Binding a Sphingomonadales phosphoglycerate mutase

How does a small protein hold on to a site that mixes aromatic rings, charged side chains and exposed backbone? Nonpolar surfaces gain from being covered, while polar groups give up water when buried and need a partner in return. That is the problem posed by our target, a phosphoglycerate/bisphosphoglycerate mutase from Sphingomonadales. All structures and binding effects here are computed, not measured.

The target sequence: MSCYRLHLLRHGEPVQPGLMLGRTDMAPTPEGIDQCLRQARGLDVDQLIASHLERCRLPAEAIGAEQDMTPALDPRWRELDFGDWDGRAAADLDAEALGRFWADPDTSPPPGGERWSDLVDRISAALSGLTPRPTLILTHGGPMRAALHLLCGFDMSQLWSFDLPYGALLSFQVWPGEQPSAQLTGLGR

The starting minibinder: MREFDPENVNERRFVVEYEGEVYRVVIVYDRATDIVYLYLDGEEITDTDSPQFKEIIALAARLWQ

This is the structural model for those sequences.
């Protein structure tokens, strides 16, 4: 078997969406869990993986309960480490520093946090180690964009054309290998 | 918008909803000067301390969570 289906699902709405949520472990709302359950129904997968953070782990456990699977937790699928910004209200941060980060998150990372290239490297490692079978991964906005970059070759200027709201689902057909290639087969909002 | 040297800028475009209205946002980071420019529907926002600017930038940051 040389190809497999890969689905990446962004967690649902967290209980405090106004905070910079990297390492800060924030639960989703019950509605956020339901967003993920609806998106996962009908997917034909036999491997379930999640970021260890509650906003991904809790929906993944709910999905696993419906589909008789236990999610495997893999912290490499966690969101970008926001360093000194982590856990703070985004509205209280220096707007120009946020703008520089948003425009160029590799050159202008969060102070004390991860660069974009650091995130890409750990997602590359996670994808390379993935058993090639139908898979659903619960993750975050940053890792989903890293996967689009790694699997499909989109660069930073193009990645923001993908609207990935809470509960967004990306689906791929993946040809595995050292440098895997893929077709993006769906975007479900 | 100002004229920018394309060799020196990073540009990001997105849409936000703010107070029931939809805005087209452009953020331009000029690497040569280390200055960030914000445009809402083509108009440059020069007051980076305004509540509107801060809220819109903070909304864009949520794309990462």
């Amino acid at each position: 078997m040389s190809c497999y289906r890969l689905h990446l699902l962004r967690h649902g709405e967290p209980v405090q969406p106004g905070l910079m949520l990297g390492r800060t472990d924030m639960a989703p709302t019950p509605e956020g869990i339901d967003q993920c359950l609806r998106q996962a129904r009908g997917l034909d997968v036999d491997q379930l993986i999640a970021s260890h953070l509650e906003r991904c782990r809790l929906p993944a456990e709910a999905i696993g309960a419906e589909q008789d699977m236990t999610p495997a937790l893999d912290p490499r699928w966690r969101e970008l480490d926001f360093g000194d910004w982590d856990g703070r209200a985004a509205a209280d941060l220096d707007a120009e520093a946020l703008g520089r980060f948003w425009a160029d998150p590799d050159t202008s990372p969060p102070p004390g946090g991860e660069r974009w290239s650091d995130l890409v490297d750990r997602i590359s490692a996670a994808l390379s180690g993935l058993t090639p079978r139908p898979t659903l991964i619960l993750t975050h906005g940053g890792p989903m964009r890293a996967a689009l970059h790694l699997l499909c070759g989109f660069d930073m200027s193009q990645l923001w054309s993908f609207d990935l709201p809470y509960g967004a689902l990306l689906s791929f057909q993946v040809w595995p290998g050292e440098q895997p290639s893929a077709q993006l087969t769906g975007l479900g909002r | 918008m100002r004229e920018f040297d394309p060799e020196n800028v990073n540009e990001r475009r997105f849409v936000v909803e703010y107070e029931g209205e939809v805005y087209r946002v452009v953020i331009v980071y000029d690497r040569a000067t280390d200055i960030v420019y914000l445009y809402l529907d083509g108009e440059e926002i020069t007051d980076t301390d305004s509540p509107q600017f801060k809220e819109i930038i903070a909304l864009a940051a949520r794309l990462w969570q």

The 65-residue binder presents three strands, a helix and a short tail. We compare each variant with the parent, meaning the best design so far.

Owing to Q65E, the complex is predicted to be about as stable as before. The binder's last residue keeps its backbone hydrogen bonds to the target's His11, Arg55, Glu79 and His140, while trading bonds to the backbone of Pro17 and Leu19 for one to Gly18. The preserved backbone contacts may explain why the charge is tolerated. The parent stays.

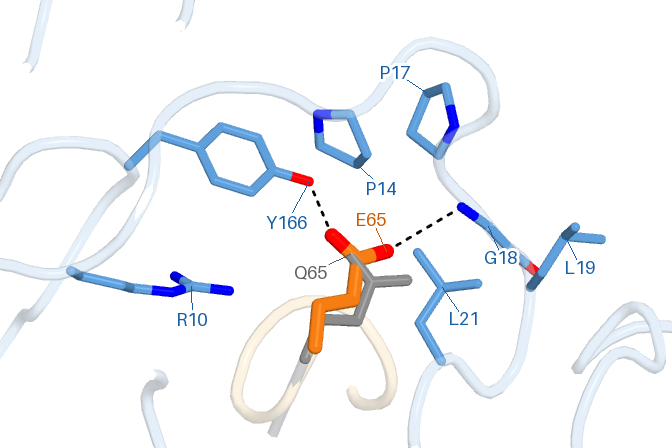
Q65E near target Gly18, Leu21 and Tyr166, with the old side chain gray, the new one orange and target residues blue. Throughout, dashed lines are the polar contacts of just the one model drawn; the text counts only contacts that most of the models share.

With L63H, predicted binding holds steady. Histidine, like leucine, lies against the target's Trp160, and the backbone still hydrogen-bonds to target Arg145. This helix position seems to accept a polar ring, but we keep leucine.

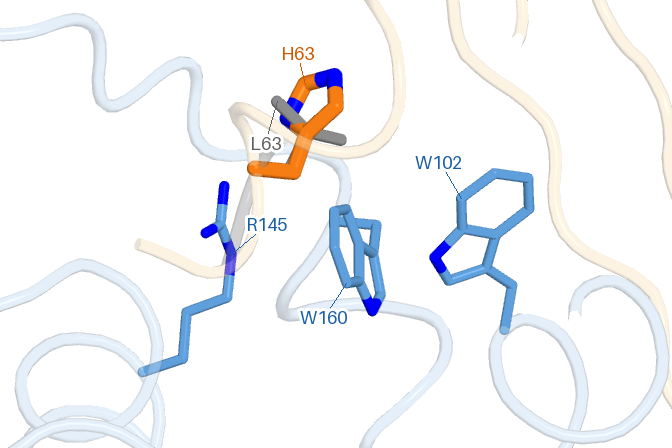
L63H beside target Trp102, Arg145 and Trp160.

Next is mutant L63G; target binding is preserved in the prediction. Glycine gives up the contact with target Trp160 but retains the backbone bond to Arg145, suggesting that the leucine side chain contributes little. Again the parent stays.

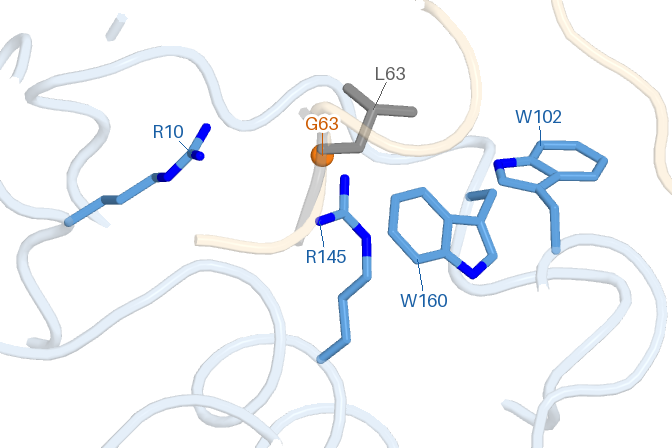
L63G with target Arg10, Trp102, Arg145 and Trp160.

Owing to A58E+Q65S, the modelled complex neither gains nor loses appreciably. Binder residue 58 trades contact with target Ala90 for a hydrogen bond to the Ala91 backbone. Serine at the tail keeps only the target's His11 and Leu21 as partners. A gain may offset a loss, or neither may matter much, and neither substitution is kept.

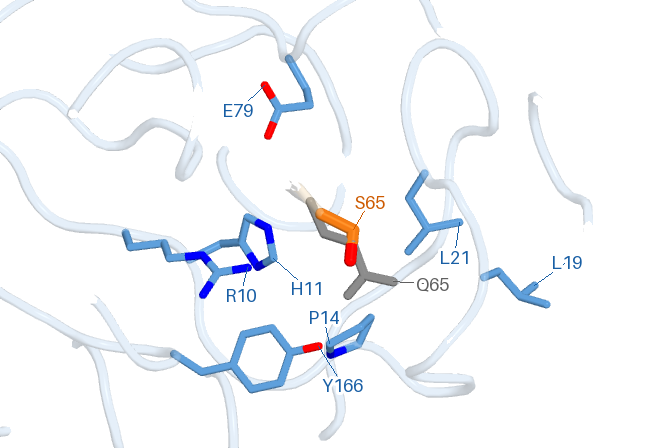
Q65S among target His11, Leu21, Glu79 and Tyr166.

With F14I, predicted binding improves. The phenylalanine on the binder's first strand touches only target Trp102, whereas isoleucine reaches both Trp102 and Trp160. Its branched side chain suits a strand and plausibly fits these indole rings better. The binder's Trp64 also gains a backbone hydrogen bond to target Gly142. This variant becomes the parent.

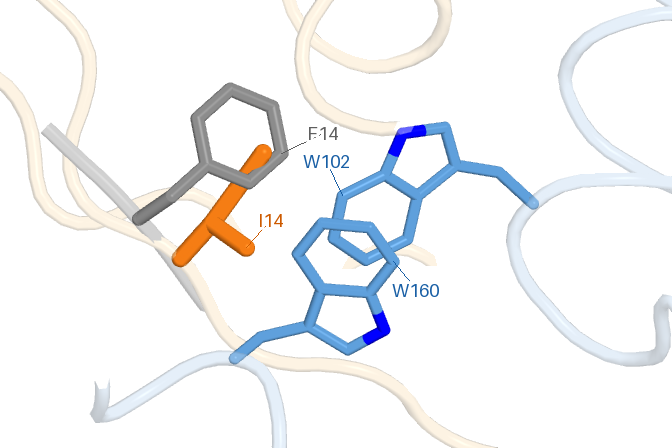
F14I beside target Trp102 and Trp160.

Now mutant A60S+Q65S; computed target binding is diminished. Binder Ser60 still meets target Trp102, but brings a hydroxyl to a largely nonpolar surface. Binder Ser65 loses the hydrogen bonds to target Arg10, Leu19 and Leu21, and makes one to His11. Q65S was tolerated earlier, which casts suspicion on Ser60, though the parent and partner substitution differed then. We discard both.

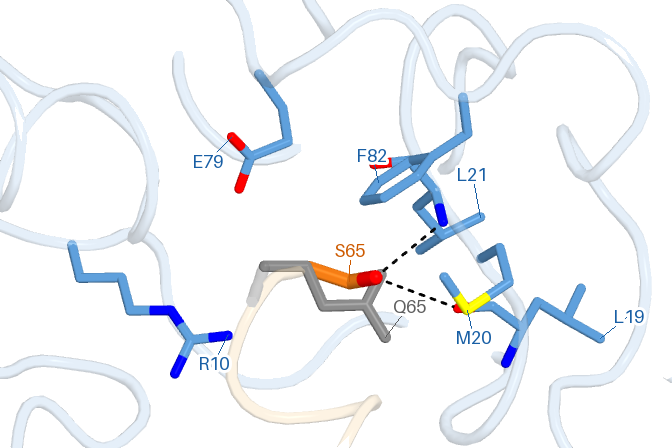
Q65S with target Arg10, Leu19, Leu21 and Glu79.

Owing to R12Y+I14L, the complex is predicted to weaken. Binder Tyr12 keeps arginine's hydrogen bond to the target's Ala103 backbone and reaches Trp160, but leaves Trp102. Binder Leu14 also leaves Trp102 and only grazes Trp160. Uncovering Trp102 from the first strand is a plausible cost, though we cannot divide the blame. The parent stands.

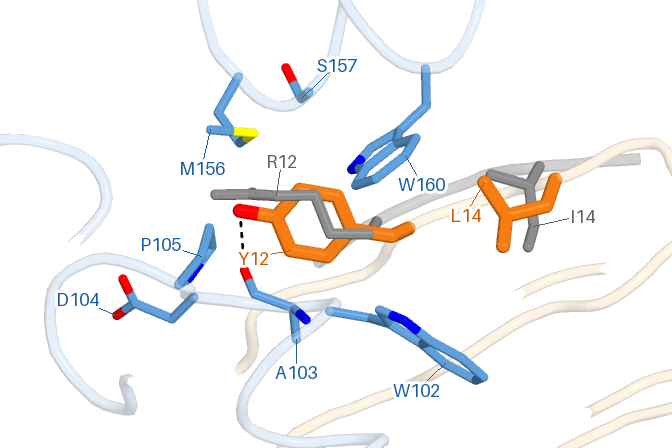
R12Y+I14L near target Trp102, Ala103, Met156 and Trp160.

With N10A+R62A, modelled binding is about unchanged. Binder Ala10 touches target Ala103 and Asp104 just as asparagine does. In the binder's helix, Ala62 loses arginine's contact with target Gly18 and merely brushes Met20 and Ala90. Neither original side chain looks essential, but the pair is not carried forward.

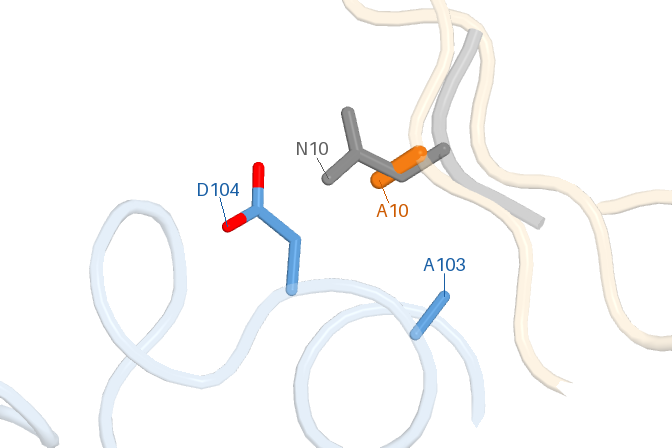
N10A beside target Ala103 and Asp104.

Consider mutant R62L; predicted target binding is enhanced. Leucine keeps arginine's contacts with target Gly18 and Ala90 and adds Leu19. This small nonpolar patch probably prefers a hydrocarbon side chain to a charged one, and alanine may have been too short to exploit it. Leu62 joins the parent.

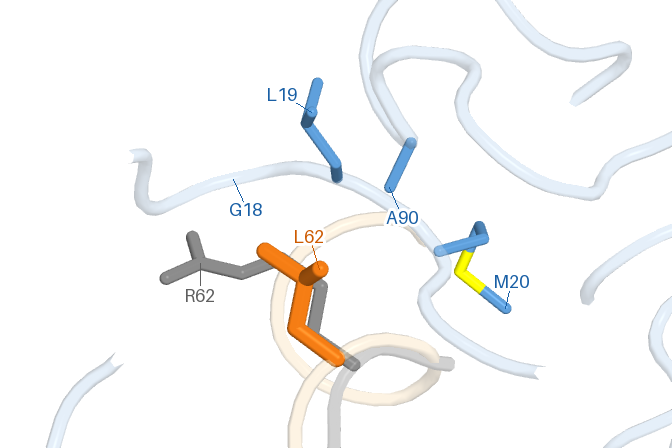
R62L against target Gly18, Leu19, Met20 and Ala90.

Owing to V36D, the predicted complex weakens sharply. Valine on the binder's third strand rests against target Gly99 and Arg100, while aspartate makes only glancing contact with Arg100 and Ala103. Binder Tyr29 loses Arg100 too. Despite the nearby positive charge, no salt bridge appears, so the carboxylate probably sheds water without compensation. Valine stays.

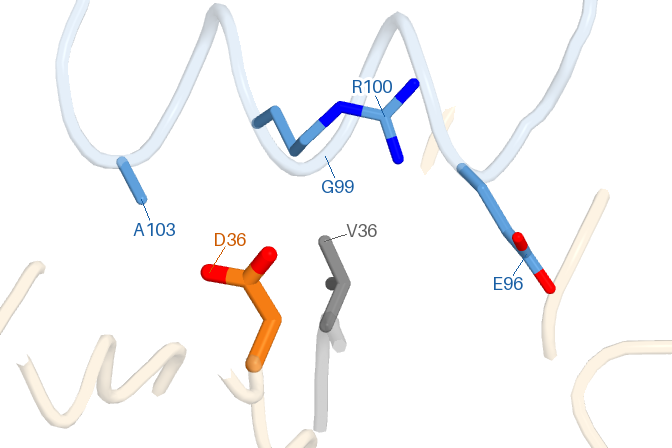
V36D near target Glu96, Gly99, Arg100 and Ala103.

With A60V+W64F, binding is predicted to improve. Binder Val60 offers target Trp102 more hydrocarbon than alanine does. Binder Phe64 occupies tryptophan's pocket, lined by the target's Leu80, Phe101, Pro105, Trp116 and Trp160. It gives up Trp102 and Leu119, adds Phe82, and restores a backbone hydrogen bond to Gly142 that lapsed with R62L. The smaller ring may seat more comfortably, but either substitution could be responsible. Both enter the parent.

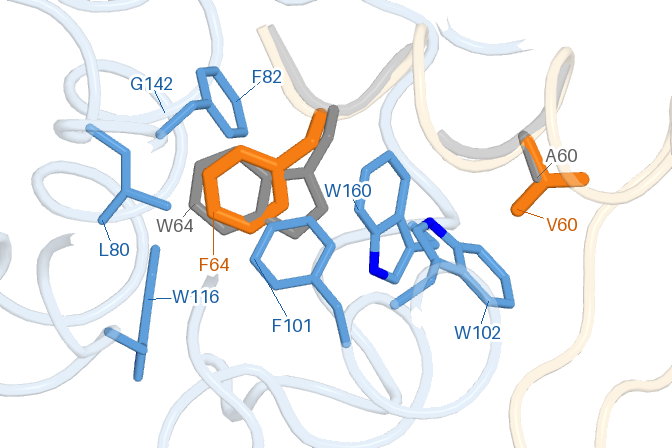
A60V+W64F among target Phe82, Phe101, Trp102, Trp116 and Gly142.

Then mutant I14M+A58G; computed target binding is greatly diminished. Binder Met14 still touches target Trp102, while Gly58 all but loses alanine's contact with target Ala90. The contacts hardly account for so large a drop. Glycine may loosen the helix, and flexible methionine may fit less firmly than isoleucine. Neither is kept.

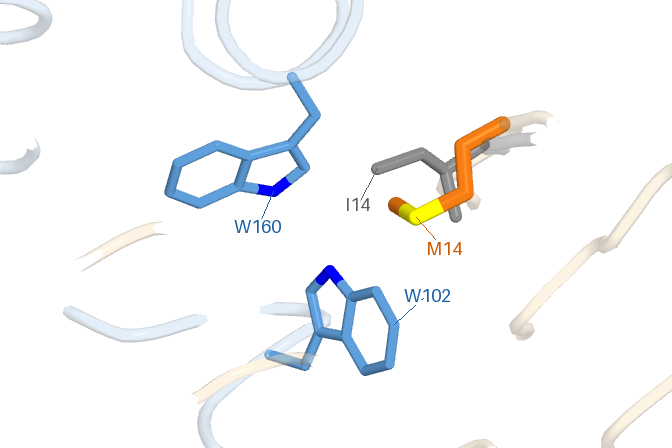
I14M beside target Trp102 and Trp160.

Owing to Y29E, the complex is predicted to be far weaker. Tyrosine on the binder's second strand lies against target Arg100 and Asp104. The glutamate variant cannot be placed reliably on the target, so its contacts are unknown. Repulsion from Asp104 and the loss of nonpolar surface are possible causes. The parent is unchanged.

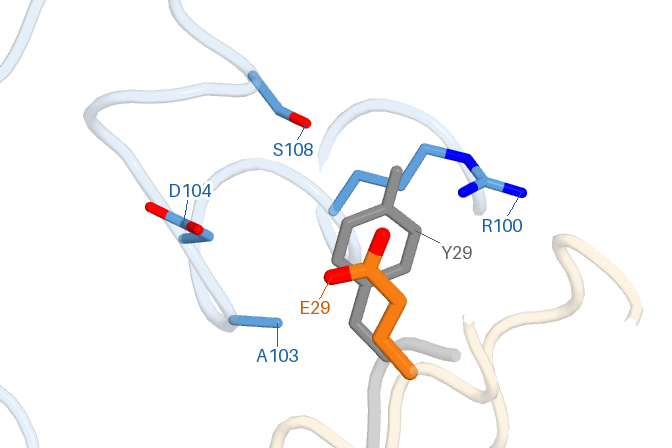
Y29E, in an uncertain placement, with target Arg100, Ala103 and Asp104.

With R12M+Q65L, predicted binding weakens. Binder Met12 touches target Trp102 and Trp160, but loses Met156, Ser157 and the hydrogen bond to the Ala103 backbone. Binder Leu65 lies against target Leu19 and Met20, yet cannot make glutamine's side-chain bonds to the backbone of Leu19 and Leu21. Either polar loss could explain the result, and we keep the parent.

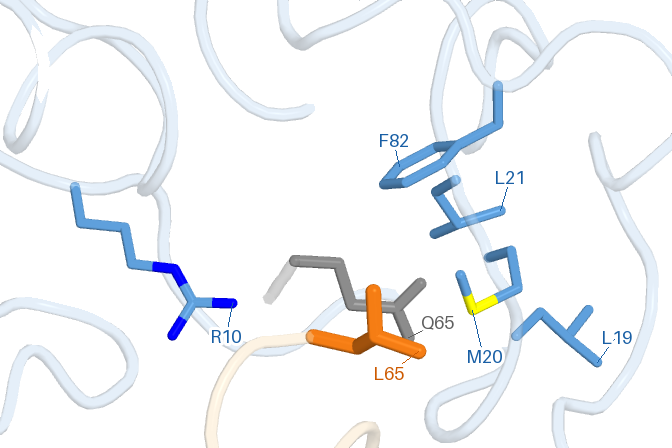
Q65L near target Arg10, Leu19, Met20 and Leu21, with the old binder laid onto the new pose.

We turn to mutant D34Q; modelled target binding is preserved. Aspartate on the binder's third strand makes a salt bridge and a backbone hydrogen bond to target Arg100, whereas glutamine scarcely reaches it. The ion pair seems worth little, perhaps because water competes for it. Asp34 remains.

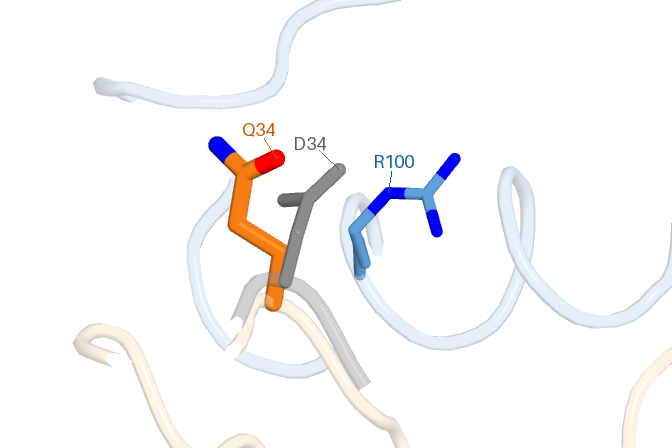
D34Q beside target Arg100.

Owing to R13L+I14Y, the computed complex weakens substantially. Binder residue 13 is peripheral before and after. Binder Tyr14 touches target Trp102 and Trp160 and hydrogen-bonds to the Trp102 backbone, but the binder loses contacts with target Arg100, Ala103 and Asp104. The larger ring may displace the sheet, although an effect of Leu13 on the fold cannot be excluded. We drop both.

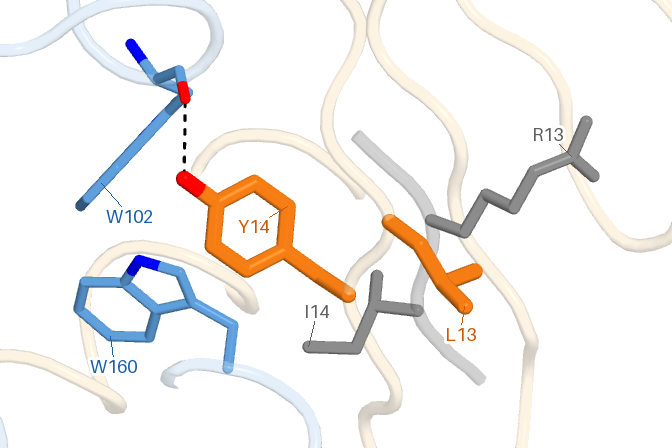
R13L+I14Y near target Trp102 and Trp160.

With Y29V+L63K, predicted binding improves. Binder Val29 keeps the contact with target Arg100 and exchanges Asp104 for the nonpolar Ala103. Binder Lys63 retains leucine's contact with target Trp160 and the backbone bond to Arg145. The earlier tolerance at position 63 points toward valine as the cause, but neither substitution is tested alone. Both are kept.

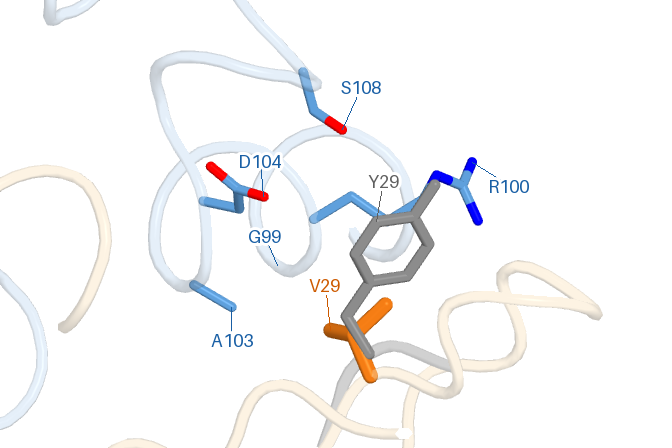
Y29V beside target Arg100, Ala103 and Asp104.

That variant is the best overall, carrying F14I+Y29V+A60V+R62L+L63K+W64F. Its predicted binding is far better than that of the start, and its interface is modelled with confidence.

The final sequence: MREFDPENVNERRIVVEYEGEVYRVVIVVDRATDIVYLYLDGEEITDTDSPQFKEIIALVALKFQ

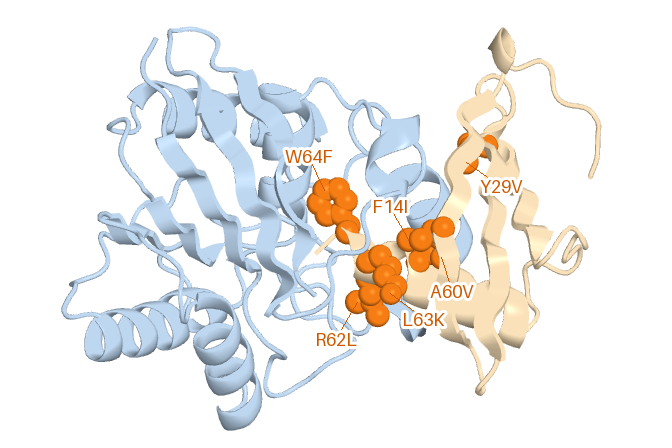
The final complex, with the target pale blue, the binder pale orange and side chains that differ from the start as orange spheres.

So what does this target want? The predictions favor compact nonpolar side chains around its Trp102, with isoleucine at binder position 14 and, on paired evidence, valine at 60. They favor leucine at 62 against the target's Gly18, Leu19 and Ala90, and an aromatic ring at 64 in the hydrophobic pocket, with phenylalanine in the best design. Binder positions 29 and 36 do well with valine along the target helix bearing Arg100.

Polar groups appear useful where they meet target backbone, as binder Arg12 and Gln65 do, although position 65 also accepts glutamate. Position 63 is permissive, and the salt bridge from position 34 looks dispensable. The predictions argue most clearly against acidic residues at binder positions 29 and 36, however inviting the target's Arg100 looks. Less certainly, since these came in pairs, they argue against replacing the binder's Ile14 or Arg12, and against glycine at 58 or serine at 60.